# Edits to a minibinder against Chlamydiifrater RuvX

Target, the Holliday junction resolvase RuvX from Chlamydiifrater (possibly one domain of it): MDESQRSFLCLDYGKKRVGVAVAMPPLYVVLPLGNIETKRSMEDTAKEVLSLVEARNITCVVIGNPLHLKGGDSLGSNEVALFRDVLEKVLGFSPILWDERLSSAEADRMLREKEMNRKQRAKQVDSVAASLILSSFLASNGYSVY

Starting minibinder, 63 residues: NQFGEAFDAYFGSIEKVLKQYEEDEEYTADDLESDLSLILKMMTKLAKSFKRYVKKEYIEENQ

A model of the two together, with the target as the first chain:
Amino acid sequence: MDESQRSFLCLDYGKKRVGVAVAMPPLYVVLPLGNIETKRSMEDTAKEVLSLVEARNITCVVIGNPLHLKGGDSLGSNEVALFRDVLEKVLGFSPILWDERLSSAEADRMLREKEMNRKQRAKQVDSVAASLILSSFLASNGYSVY
Amino acid sequence: NQFGEAFDAYFGSIEKVLKQYEEDEEYTADDLESDLSLILKMMTKLAKSFKRYVKKEYIEENQ
Repeated sequence: MDESQRSFLCLDYGKKRVGVAVAMPPLYVVLPLGNIETKRSMEDTAKEVLSLVEARNITCVVIGNPLHLKGGDSLGSNEVALFRDVLEKVLGFSPILWDERLSSAEADRMLREKEMNRKQRAKQVDSVAASLILSSFLASNGYSVY
Repeated sequence: NQFGEAFDAYFGSIEKVLKQYEEDEEYTADDLESDLSLILKMMTKLAKSFKRYVKKEYIEENQ
């Protein structure tokens, strides 16, 4: 119906950085866009997200929800939900919390095991993590035609 | 196109993590392997999506 009008921004919300990815009509190819620095206040972080939303005419925001978080980026699900609520007020519409682990497979388990040994994630990879989240969301919700 | 932009971003990410390994003593080989594994997973997904896109375009042109 309005599939060609929907555009998606996905956030991998972390302690120091927020990974960013987008998917735009008509192809909805998931594009990593880098990161933004997590500000001391959630409101300031949300304002930076708003700038991205306006610049790209985003109509749907997805936030990764770490329901069973292990490894490096350990914000609790409560803190992510609080950020979602703050962001909703700034945007004027509700972001979607999405659990990227809904499509868990043995390959995804192997990646999580390697994450247990790491000390840090490269800054440039934040957007790749957001891209994984968005790819999972689009596939599960019928937006990925490929 | 959108596929080209996404591939360029992932190639850029590979280059940057390799450079970080050379320059940042706190960025470990385990960090590099984890980052590369994620990038490669996403590039594999993108390649599969591109293959489907090309097949869809071929079918539409022959109808």

The binder lays two helices and their connecting loop across RuvX. Helix 1 meets the target's M24–P32 stretch, and the loop sits by target K119 and Q120. Helix 2 follows the hydrophobic face formed by target V125, V128, A129 and L132, ending near target Y146.

All structures and outcomes here are model predictions, and none comes from an experiment. Each variant is built on and compared with the baseline, the best design so far. Residues belong to the binder unless marked as the target's.

## Variant 1: K16D/T28D

K16D/T28D ranks higher than the starting design and becomes the baseline. Position 16 in helix 1 still rests against target Q124, while loop position 28 loosens its contact with target K119. Elsewhere, E57 gains a hydrogen bond to target Y146. Added negative charge may suit the target's basic R118–K123 segment, though neither edit is tested alone.

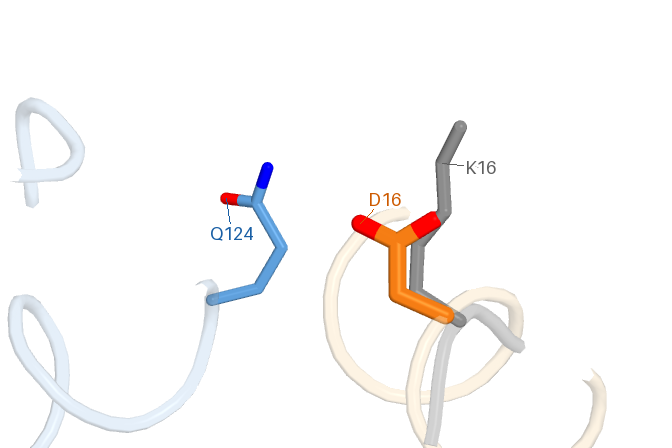
K16D beside target Q124, with the old side chain in gray, the new one in orange and the target in blue. In every panel, a dashed line is a polar contact in that particular model; the text follows the consensus of the predictions, so the two can differ.

## Variant 2: E5M/Y53I

E5M/Y53I ranks far lower and is dropped. M5 in helix 1 settles against target L31, but I53 in helix 2 keeps only target Y146, whereas tyrosine also reaches target L27. Q2 loses target L27 too, along with hydrogen bonds to the backbone of target M24 and P25. The aromatic ring may help hold this end together.

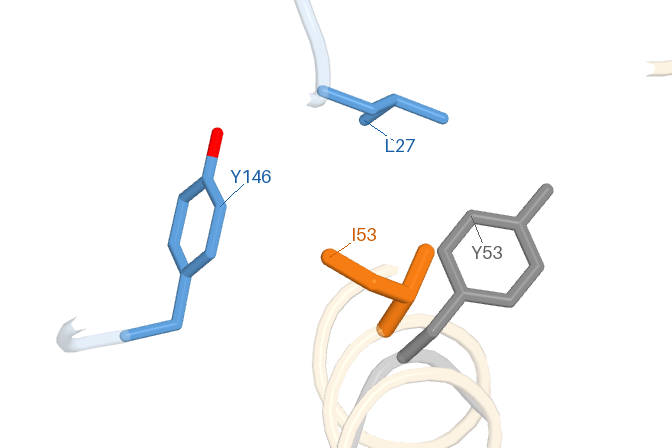
Y53I with target L27 and Y146.

## Variant 3: Y10V/K45S

Y10V/K45S underperforms heavily in silico, so the baseline stays. Y10 in helix 1 spans target P32 and V128, and the shorter valine holds neither. Position 45 in helix 2 only grazes the target before and after, making the lost ring the likelier cause. R52 also lets go of target Y146.

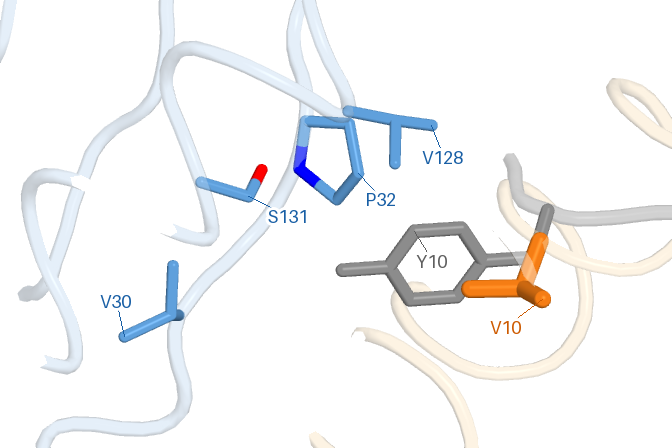
Y10V among target V30, P32, V128 and S131.

## Variant 4: E26N/M42P

E26N/M42P is predicted to bind much worse and is discarded. Loop position 26 has no lasting contact in either model. M42 lies against target V128, S131 and L132, while proline meets only target M110. Proline probably both removes central packing and distorts helix 2, consistent with nearby L38 and I39 losing target A129 and V128, respectively.

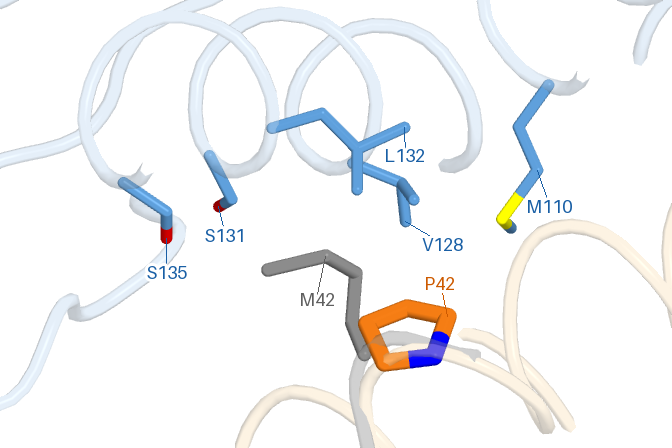
M42P with target M110, V128, S131 and L132.

## Variant 5: D28E/E33D/D35Q

D28E/E33D/D35Q is inferior by the score and is not kept. In helix 2, D35 forms a salt bridge with target R118 and a hydrogen bond to the backbone of target A122. Neutral, longer glutamine loses both and retains only packing on target V125. That probably matters more than the faint contacts lost at positions 28 and 33.

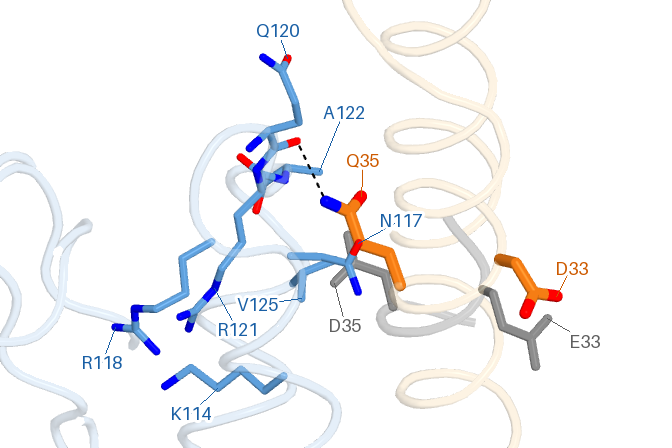
D35Q and E33D near target K114, R118, A122 and V125.

## Variant 6: S13I/S37D/L38M

S13I/S37D/L38M outperforms the baseline in silico, and all three edits carry forward. Where serine hardly reaches the target, I13 in helix 1 nestles against target P32, Q124 and V128. In helix 2, D37 adds a salt bridge to target K114, and M38 keeps target V128 and A129 while trading target L132 for E115. Both hydrophobic burial and charge pairing could contribute.

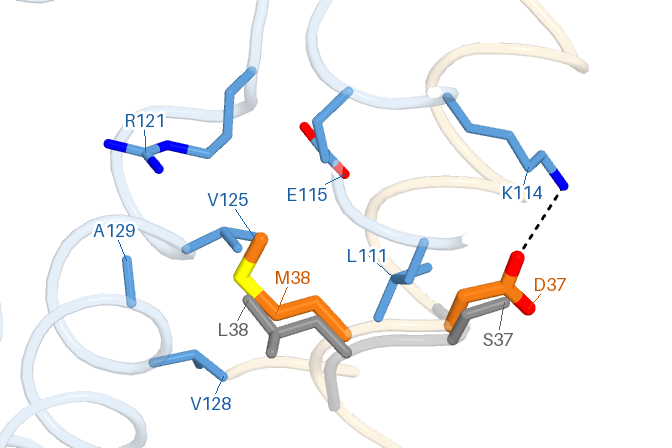
L38M and S37D with target K114, E115, V128 and A129.

## Variant 7: D16S/Q20A

D16S/Q20A ranks about level with the baseline and is not adopted. Serine maintains the contact with target Q124, while shortening Q20 in helix 1 removes its contact with target A122. Neither that contact nor the charge at position 16 appears essential.

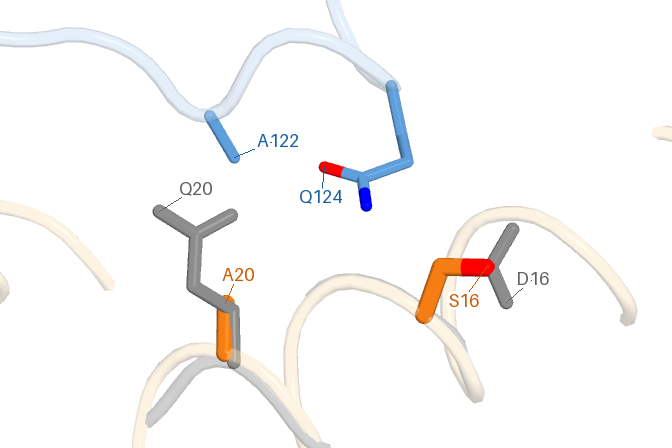
D16S and Q20A beside target A122 and Q124.

## Variant 8: Q20Y/D35L

Q20Y/D35L is far inferior by the score and is set aside. Y20 leans on target R121 instead of A122. Leucine at position 35 still touches target V125, but cannot reproduce aspartate's polar bonds to target R118 and A122. The binder shifts, and Y10, E26 and Y27 lose contacts, suggesting that D35 helps set its placement.

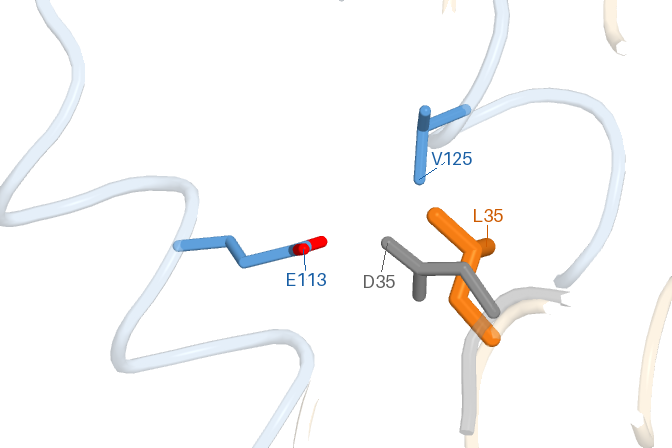
D35L with target E113 and V125, the old binder overlaid on the new pose.

## Variant 9: D16A/K41Y

D16A/K41Y is predicted to bind better and becomes the baseline. A16 still touches target Q124. Position 41 in helix 2 gives up a salt bridge to target D108, but tyrosine keeps target L132, spreads over target E106, A107 and M110, and hydrogen-bonds to target S104. M38 also gains target M110 and L132. This broader packing plausibly explains the gain, although D16A may contribute.

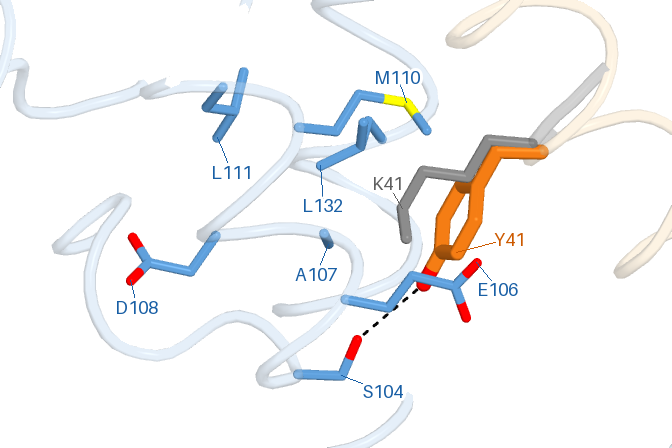
K41Y among target S104, E106, A107, D108, M110 and L132.

## Variant 10: E26W/D35A

E26W/D35A ranks lower, leaving the baseline in place. W26 merely brushes target R121, and the hydrogen bond from this position's backbone to target Q120 disappears. A35 loses the bond to the backbone of target A122 and most of aspartate's packing on target R121 and V125. Either loss could loosen the region around the binder's loop.

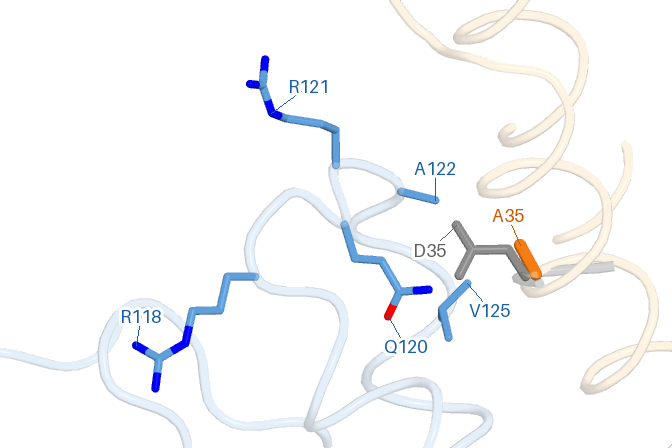
D35A near target R121, A122 and V125.

## Variant 11: I13Q/A16E/E26D

I13Q/A16E/E26D underperforms in silico and is dropped. Q13 retains target Q124 and V128 but loses target P32, and a polar amide probably suits this patch less than isoleucine does. E16 still meets target Q124. D26 lacks the backbone hydrogen bond to target Q120, another possible cost.

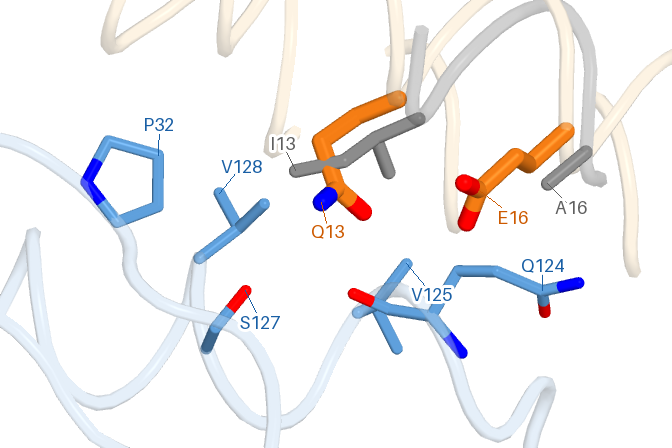
I13Q and A16E with target P32, Q124 and V128.

## Variant 12: E26A/M38I/L46F

E26A/M38I/L46F is predicted to bind worse and is not kept. M38 reaches target M110, K114, V128, A129 and L132, whereas the shorter, branched isoleucine holds only target V128. A26 preserves the backbone bond to target Q120, and F46 in helix 2 gains packing on target V29, so position 38 is the likeliest source of the decline.

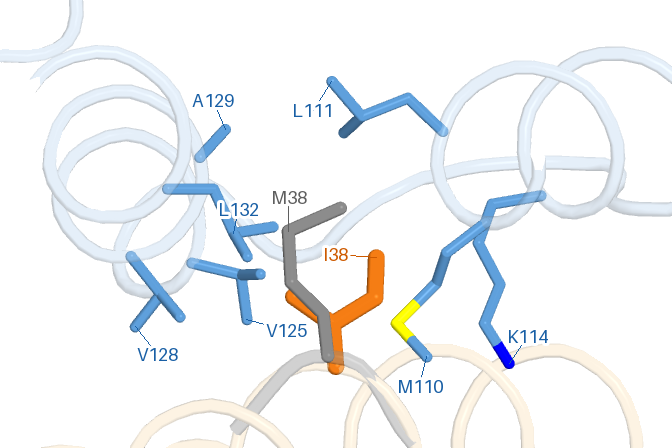
M38I among target M110, K114, V128, A129 and L132.

## Variant 13: I13L/M38L/S49A

With I13L/M38L/S49A, the design ranks lower and the baseline stands. L13 loses target V128, and L38 loses target M110 and L132. A49 in helix 2 exchanges a hydrogen bond to the backbone of target Y146 for contact with target V145. Both leucines remain hydrophobic, so shape and reach may matter, though the lost bond could also count.

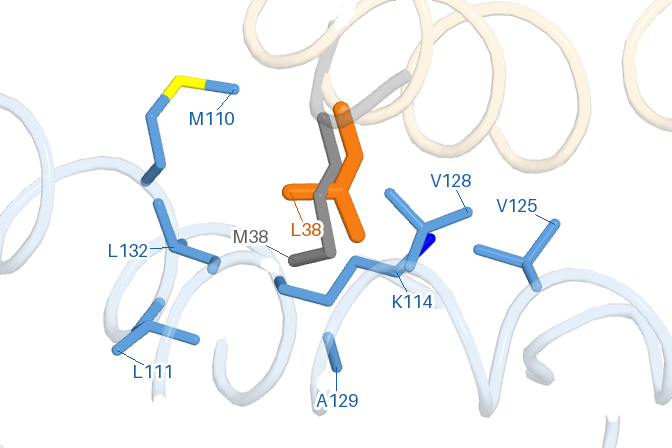
M38L with target M110, K114, V128, A129 and L132.

## Variant 14: Y41F/K45I/S49A

Y41F/K45I/S49A is roughly equal by the score and is not carried forward. Phenylalanine keeps tyrosine's packing without the bond to target S104, suggesting that the ring matters more than the hydroxyl. I45 only skims target S135. A49 touches target Y146 without bonding to it, and its apparent tolerance here points toward the leucines as the cost in variant 13.

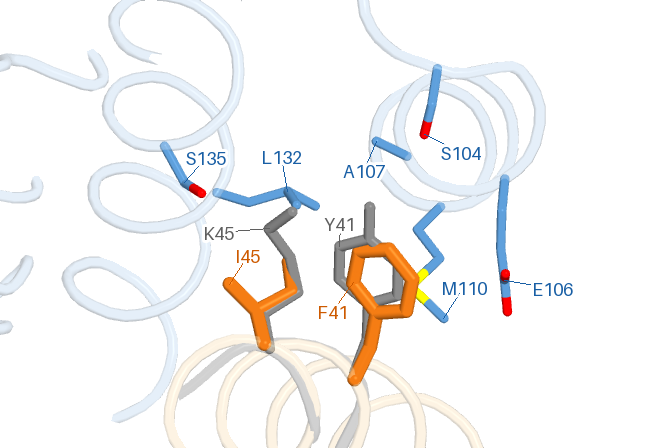
Y41F and K45I near target S104, A107, M110, L132 and S135.

## Variant 15: D28T/K51L

D28T/K51L performs about the same in silico, so the baseline is unchanged. Threonine removes the salt bridge that D28 makes with target K119 in this baseline, while position 51 in helix 2 has no stable target contact either way. That salt bridge seems to add little.

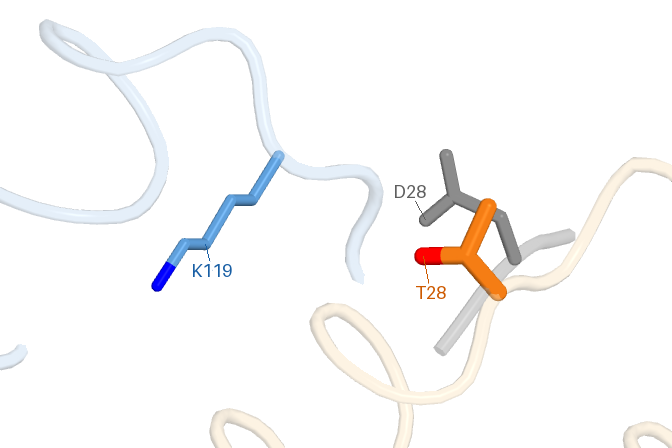
D28T beside target K119.

## Variant 16: A16Q/D35F/R52M

A16Q/D35F/R52M ranks far lower and is discarded. Q16 stays on target Q124. F35 keeps target V125 but loses target R121 and the bond to target A122, while M52 in helix 2 forfeits arginine's hydrogen bond to the backbone of target Y146. Y10 and M38 also leave target V128. Losing polar anchors toward both ends of helix 2 may unsettle the packing between them.

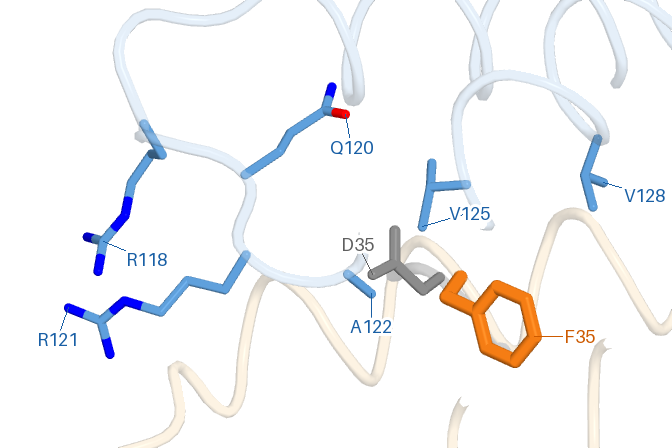
D35F with target R121, A122, V125 and V128.

## The final design

Variant 9 is the best overall and ranks far higher than the start, with a confidently predicted interface. It carries S13I/K16A/T28D/S37D/L38M/K41Y.

Final sequence: NQFGEAFDAYFGIIEAVLKQYEEDEEYDADDLESDLDMILYMMTKLAKSFKRYVKKEYIEENQ

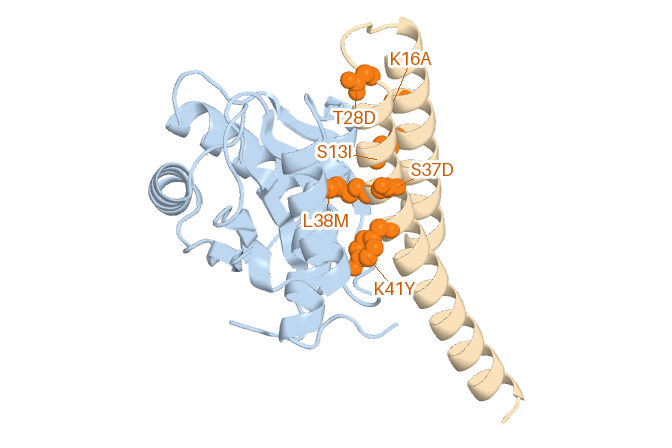
The final complex, with the target in pale blue, the binder in pale orange and side chains that differ from the start as orange spheres.

## What RuvX wants from a binder

The predictions favor a hydrophobic center with well-fitted side chains. Y10 and I13 cover target P32 and V128, flexible methionines at 38 and 42 cover target V128 and L132, and an aromatic ring at 41 extends onto target A107 and M110.

Around this center they favor polar groups that bond to the target's backbone, notably aspartate at 35, since every variant replacing it ranks lower, albeit alongside other edits. Q2, D31 and R52 make similar bonds, and Y53 spans target L27 and Y146. Positions 16, 28, 45 and 51 appear more permissive.

The models argue against proline within helix 2, small or aliphatic replacements for Y10 and Y53, shorter branched residues at 38, glutamine or leucine at 13, and especially bulky hydrophobic residues at 35.